The target was a 2,3-diphosphoglycerate-dependent phosphoglycerate mutase from Planctomycetota, or possibly one domain of it: MAKLILVASGETDWRAQERFAGDVDLALNETGRRQALTAAQAIAPLMPQVIRCGPEQATHQSAALIAHELALKFRAAPELREVDLGVWEGLTLDEFNKRFNRVAKQWRQDASSVEPPDGESIPAAEARLLAGLRKVLKRHKSETITLVLGPMALSILRCRLVEGNYDNFWEHFEAAPSHYVMDPAPAL

The starting binder was a nanobody: QVQLVESGGGLVRPGGSLRLSCAASGSSISAYRMGWYRQAPGKQRELVARITRGGYTDYADSVKGRFTISRDNAKNAVYLQMNSLKPEDTAVYYCNANRVWTSGAEYWGQGTQVTVSS

This is the structural model for those sequences.
Amino acid sequence: MAKLILVASGETDWRAQERFAGDVDLALNETGRRQALTAAQAIAPLMPQVIRCGPEQATHQSAALIAHELALKFRAAPELREVDLGVWEGLTLDEFNKRFNRVAKQWRQDASSVEPPDGESIPAAEARLLAGLRKVLKRHKSETITLVLGPMALSILRCRLVEGNYDNFWEHFEAAPSHYVMDPAPAL
Amino acid sequence: QVQLVESGGGLVRPGGSLRLSCAASGSSISAYRMGWYRQAPGKQRELVARITRGGYTDYADSVKGRFTISRDNAKNAVYLQMNSLKPEDTAVYYCNANRVWTSGAEYWGQGTQVTVSS
């Protein structure tokens, strides 16, 4: 049976500023690089064998740092990209709450209920992420697999695979641990 | 659940300095936006300074260049260094912790008095 380790990508300046990043290509900041190295140290005892990641810059850089520390190769998968937040990318949360107060309240109450203009709804991103995860699990049926993901993508998979609902989506997005372990990996 | 306790207030002459501390307990502040607010008699509580989880800071115009907010997640504490104090800085100063993405998670301290007077 495969084992699955979910790892959050490191911090970017937009994350530090509380700006919606979505799948925008942003480099890790200094804190983000340290977070990736700390995550590598935390998961090393789990003996990971495979690293796959979202393709966006911060996530890719995080995976590269982790892979280097663990002396492993890694590979990006397009299906594992962060949620596309469309026209809301770059707004601070304060700007979003001020300009879109009703929509912001709705989204906090039900993460699945809002689709960013020119972006993805959470259920649509979930479907894409699960398709990518199925491919990874089919290829690596008995290995310990690490997925490095953006923070919203990680929250989606925790909500879907562990809880079966989105009630804690924003909590998981805001206060994610460095990694989350599923042993055995989920049956999809 | 975060509990916040402010300290470091007092009486100081104009032009002086004070350092306020906010000690947190119950939970780590690492997941919270932290802030300092103040309330003068007869006025509404106002933002003084805030610091995001990632260390990005924002200040009221009236204190820019004079005050510095910082956080130490390992000590579970937040600080406000106040320099070049003026009589209009006289107020009760409150520490605030807020989960900005998750609703309903905002906490306040009891406040510490700062008085700037000749």

The site was rich in acidic side chains. It brought together target residues between E11 and F20, the helical pair L93 and D94, R108, and the stretch from W170 to A175. All structures and outcomes here came from computation, with nothing measured at the bench. Numbering is sequential along each chain and follows no antibody scheme. Each trial was compared with the best design up to that point, called the parent sequence.

## Trial 1: R53S

The R53S variant was predicted to bind the target far better. In CDR2, R53 had hydrogen-bonded to the backbone of target E174, but sat close to the positive charge of target R15. Serine only grazed target E18, so relief of repulsion was the likely benefit. CDR3 adjusted too: R99 gained a salt bridge to target E174, W101 gained a backbone hydrogen bond to target R108, and T102 traded its bonds to E174 for packing against target W170. R53S was carried forward.

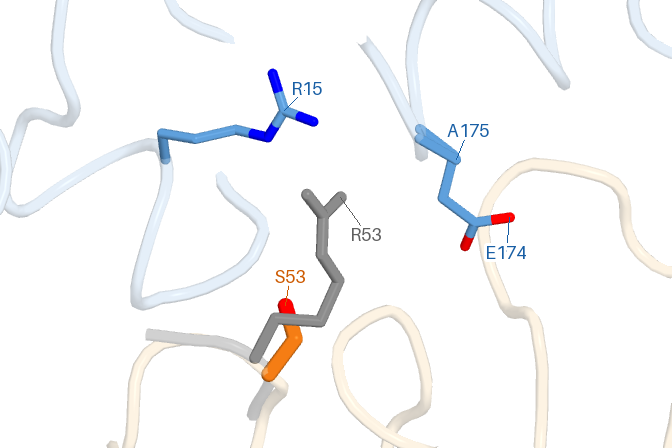
R53S beside target R15, E174 and A175, with the old side chain gray, the new one orange and target residues blue. In every panel, a dashed line is a polar contact in that particular model; the text follows the consensus of the predictions, so the two can differ.

## Trial 2: T52S, Y56F, R99S

Together, T52S, Y56F and R99S left predicted affinity far lower. In CDR2, T52 had bonded to the backbone of target A16 and rested on E18, while Y56 lay against target Q17. In CDR3, R99 had paired with target E171 and E174. The variant could not be placed reliably, so the cost of removing that positive charge remained a conjecture.

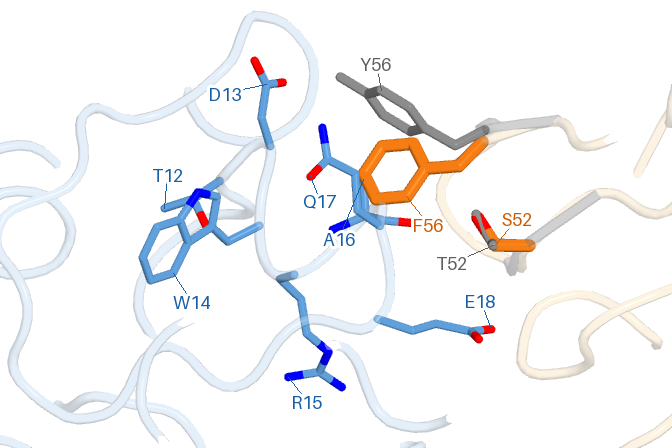
Y56F and T52S overlaid on the parent pose, near target A16, Q17 and E18.

## Trial 3: T52K, V100A, W101R

For T52K, V100A and W101R, the computed verdict was strongly unfavorable. In CDR3, V100 had touched target L93, and W101 had nestled among target E18, F20, L93, W170, F173 and E174. No dependable pose emerged. Arginine probably suited that partly aromatic patch poorly, though the other mutations may also have hurt.

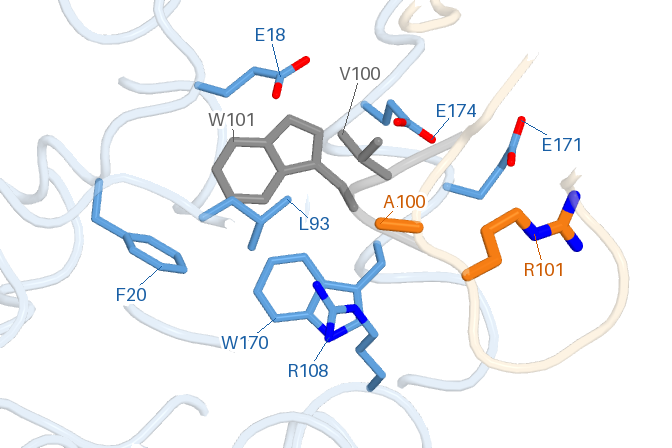
W101R and V100A overlaid on the parent pose, with target F20, L93, W170 and E174.

## Trial 4: A31T, T57P

The A31T and T57P variant bound better in the prediction. In CDR1, alanine had only skimmed target E174 and A175, whereas the larger threonine packed against A175. Position 57, in CDR2, made no lasting target contact before or after. Binder T102 recovered its hydrogen bonds to target E174 and gave up packing on W170, while binder R99 lost its salt bridge to E174. Better packing or a proline-stiffened loop could have explained the gain. Both mutations entered the parent sequence.

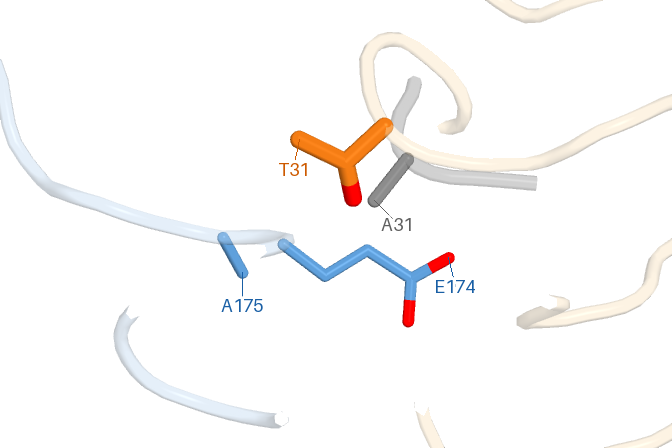
A31T beside target E174 and A175.

## Trial 5: S53D, Y56L

It seemed that S53D with Y56L left modelled affinity far lower. Binder S53 had been just within reach of target E18, and Y56 had covered target A16 and Q17. Aspartate may have been repelled by E18, but there was no trustworthy pose to check this against.

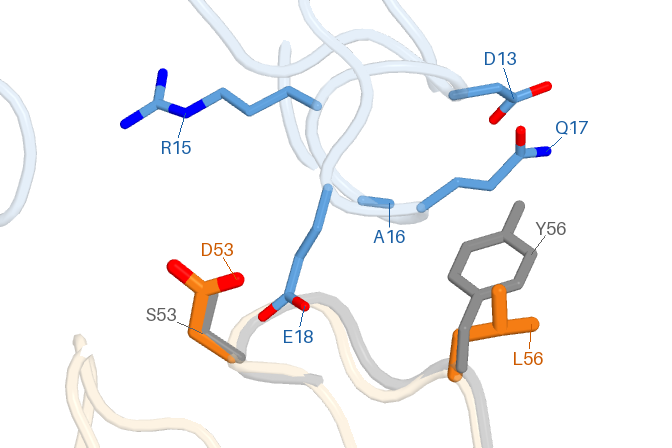
Y56L and S53D with target A16, Q17 and E18.

## Trial 6: R33K, R99K

With R33K and R99K, the binding prediction was decidedly unfavorable. R33, in CDR1, had bridged target E18 and D94, while R99 had paired with target E171 and leaned on E174. The variant found no convincing placement despite keeping its charge, suggesting that arginine's reach or broad guanidinium group mattered at one or both positions.

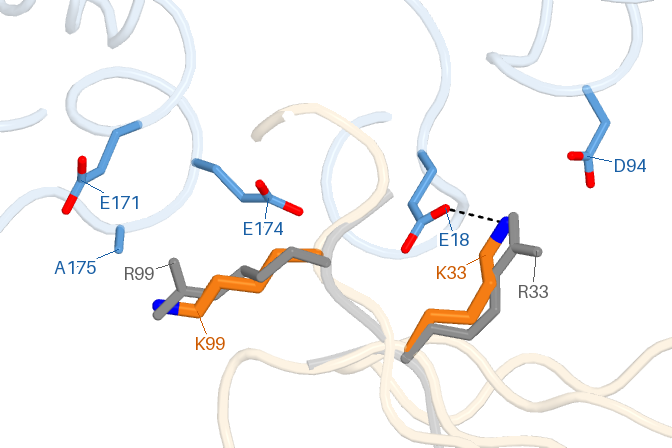
R33K and R99K with target E18, D94, E171 and E174.

## Trial 7: T31Y, R99H, V100R

The variant carrying T31Y, R99H and V100R was expected to bind far worse. The replaced residues had contacted target A175, E171 and L93, respectively, and the new arrangement was uncertain. Histidine, mostly neutral, would be a poor salt-bridge partner, and the other substitutions added considerable bulk, but no single cause could be isolated.

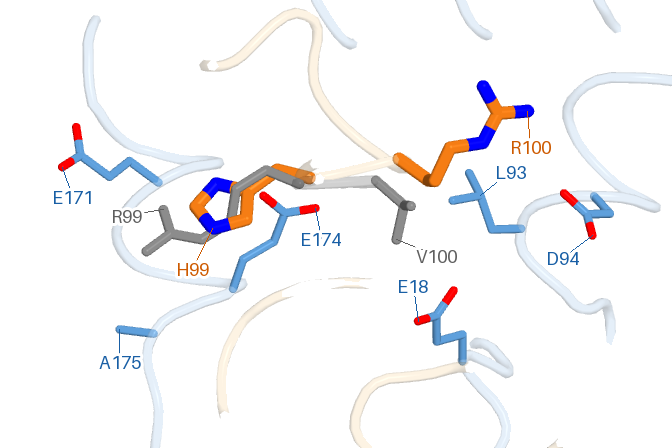
V100R and R99H with target L93, D94, E171 and E174.

## Trial 8: G54F

G54F appeared to leave predicted affinity much lower. This CDR2 glycine had lightly brushed target E11 and A16, and phenylalanine packed against both, as well as target R15. However, binder Y56 lost its packing on target A16, and V100 came away from target L93. The ring probably made room for itself by displacing more useful contacts.

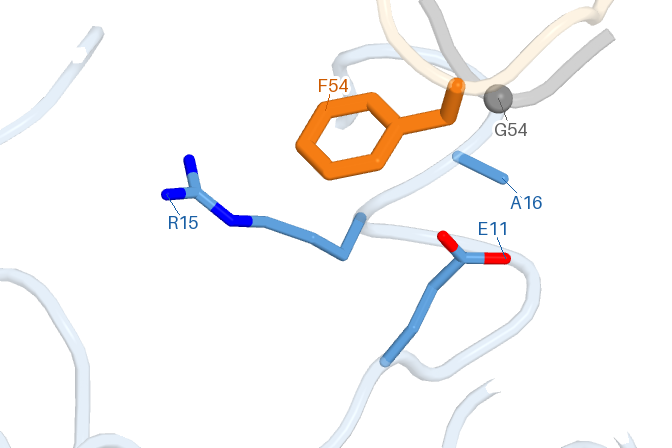
G54F beside target E11, R15 and A16.

## Trial 9: Y56R, S103I

For Y56R with S103I, the modelled verdict was heavily unfavorable. R56 still packed against target Q17 but no longer A16. In CDR3, I103 packed against target R108 and Q109, where serine had scarcely reached R108. Binder T31 slid from target A175 to A176, and G54 gained a backbone bond to target A16. Losing the tyrosine ring may have outweighed the additions, although the contacts did not clearly explain so large a drop.

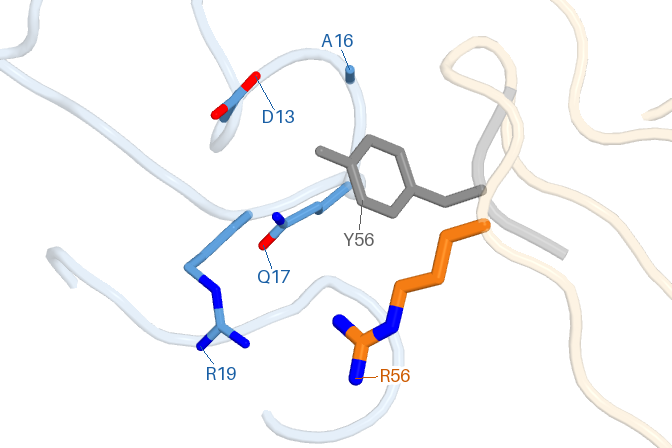
Y56R with target D13, A16, Q17 and R19.

## Trial 10: S28T, V100T, T102F

The S28T, V100T and T102F variant was computed to bind far worse. Position 28, in CDR1, still had no stable target contact, and T100 lost valine's packing on target L93 and backbone bond to R108. T102 had hydrogen-bonded to target W170, E171 and E174. F102 instead packed broadly, including against target F20, L93 and W170, while binder W101 lost W170. The new ring may have competed with the tryptophan while sacrificing polar contacts.

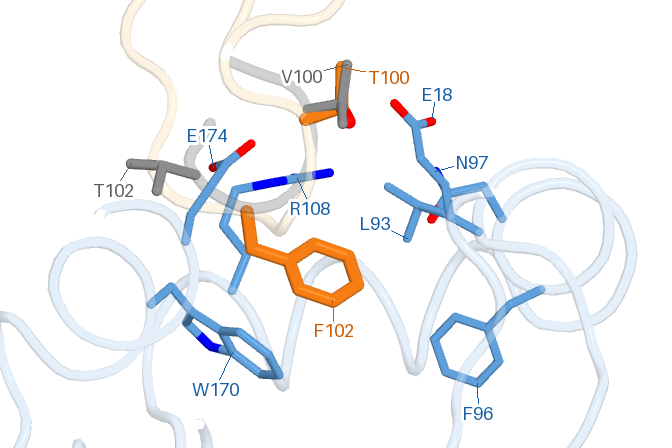
T102F and V100T with target L93, F96, R108, W170 and E174.

## Trial 11: T31R, V100D, S103E

T31R, V100D and S103E left the expected affinity far lower. R31 kept its contact with target A175 and bonded to the A176 backbone, but approached target R15. D100 gave up packing on target L93 and sat near target D94, while E103 made no persistent contact. Like-charge repulsion at binder positions 31 and 100 was a plausible explanation.

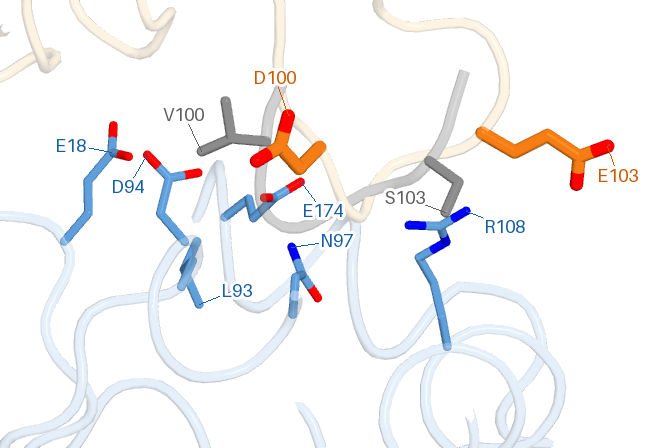
V100D and S103E with target L93, D94 and R108.

## Trial 12: R50K, V100P, S103G

For R50K, V100P and S103G, the predicted verdict was favorable. K50, in CDR2, preserved the salt bridge to target D94. P100 kept the packing on target L93 but lacked valine's backbone bonds to target R108 and E174, and G103, like serine, only grazed R108. The contacts did not explain the gain, though proline may have helped hold CDR3 in shape. All three mutations joined the parent sequence.

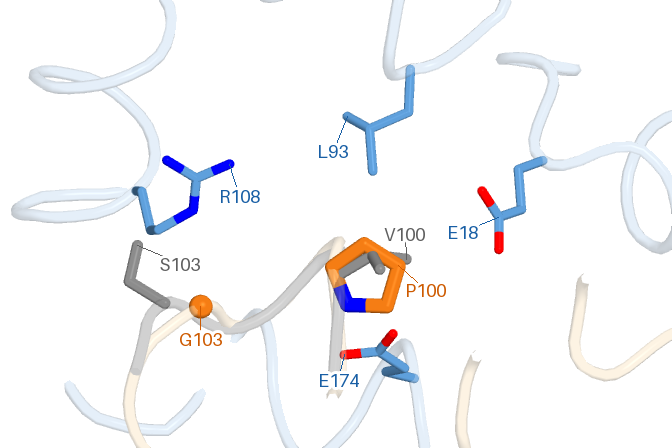
V100P and S103G with target L93, R108 and E174.

## Trial 13: T31K, P100N

The T31K and P100N variant was predicted to bind much more weakly. K31 replaced packing on target A175 with a hydrogen bond to its backbone. N100 still touched target L93 and added a backbone bond to R108. Binder R99 gained salt bridges to target E171 and E174, but T102 lost its hydrogen bonds to target W170 and E174. The threonine's network, or proline's rigidity, may have been worth more than the new ion pairs.

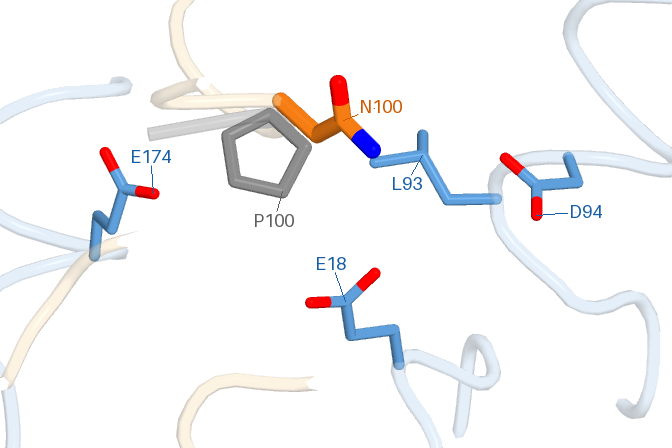
P100N with target E18, L93, D94 and E174.

## Trial 14: Y56S

Y56S seemed to leave computed affinity far lower. Tyrosine had lain across target A16 and Q17, whereas serine hydrogen-bonded to target E11 and target T31 in a shifted pose. Binder R33 and K50 both lost their salt bridges to target D94, with K50 turning to target E18, and binder T52 switched its hydrogen bond from target A16 to E11. The ring had apparently helped keep the wider interface in register.

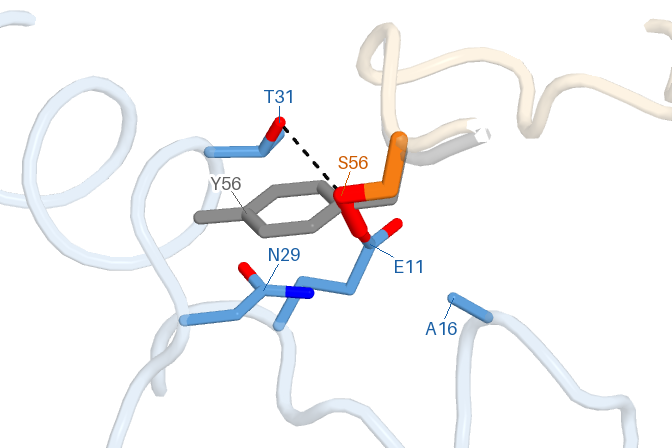
Y56S with target E11, A16, N29 and T31, the parent binder superimposed on the new pose.

## Trial 15: W101F, T102L

With W101F and T102L, the computed verdict on binding was sharply unfavorable. F101 retained most of tryptophan's packing but lost target E18 and the backbone bond to target R108. L102 still touched target W170 but made none of threonine's hydrogen bonds. Hydrophobic contact alone was probably insufficient here, though the mutations' separate costs were unknown.

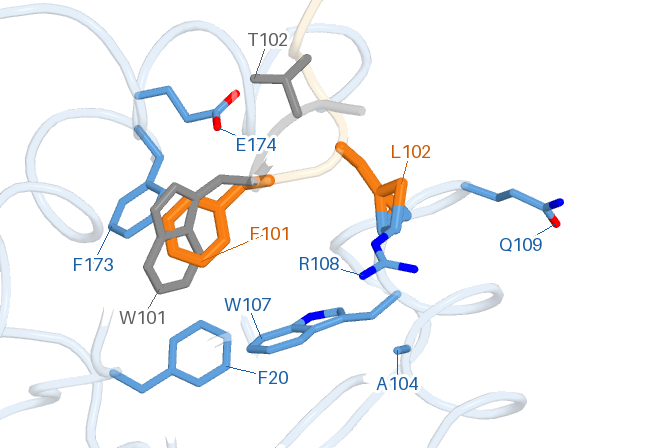
W101F and T102L with target F20, R108, F173 and E174.

## Trial 16: Y56L

The Y56L variant was modelled as binding worse. Leucine packed against target A16 and Q17 as tyrosine had, and the penalty was milder than with serine. Nonpolar bulk seemed to do part of the job, while tyrosine's flat ring may have fitted this helical surface more closely.

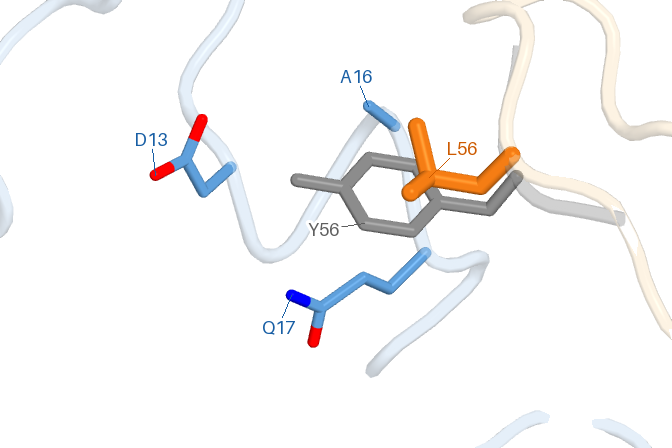
Y56L beside target D13, A16 and Q17.

## The resulting design

The best design came from trial 12 and was predicted to bind far better than the start, with a confidently modelled interface.

It carried A31T, R50K, R53S, T57P, V100P and S103G: QVQLVESGGGLVRPGGSLRLSCAASGSSISTYRMGWYRQAPGKQRELVAKITSGGYPDYADSVKGRFTISRDNAKNAVYLQMNSLKPEDTAVYYCNANRPWTGGAEYWGQGTQVTVSS

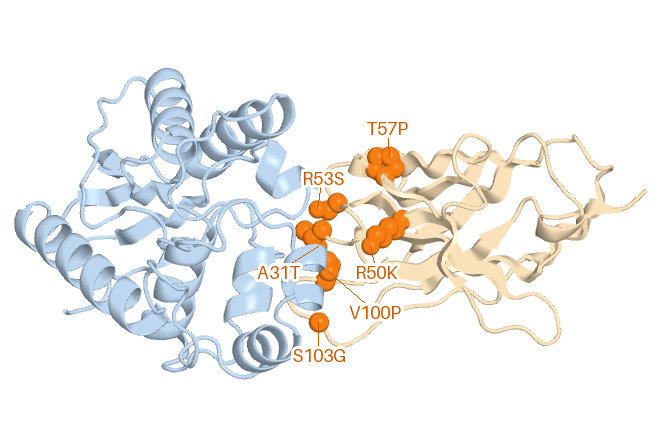
The whole final complex, with the target pale blue, the binder pale orange and side chains that differ from the start as orange spheres.

## What the predictions favored

In CDR3, the predictions favored tryptophan at 101 against the target patch of F20, L93, W170 and F173. Beside it, they favored a compact nonpolar residue at 100 on target L93, and threonine at 102 to hydrogen-bond around target W170, E171 and E174. Arginine remained at 99, against target E174, although its replacements were only tried alongside other mutations.

In the other loops, the preferred binder had R33 spanning target E18 and D94, a positive residue at 50 for D94, and T52 bonded to the target A16 backbone. Tyrosine at 56 covered target A16 and Q17, threonine at 31 met target A175, and positions 53 and 54 were small.

The predictions argued against positive charge near target R15, negative charge near target D94 and perhaps E18, and bulky additions that gained contacts at the expense of existing packing or hydrogen bonds.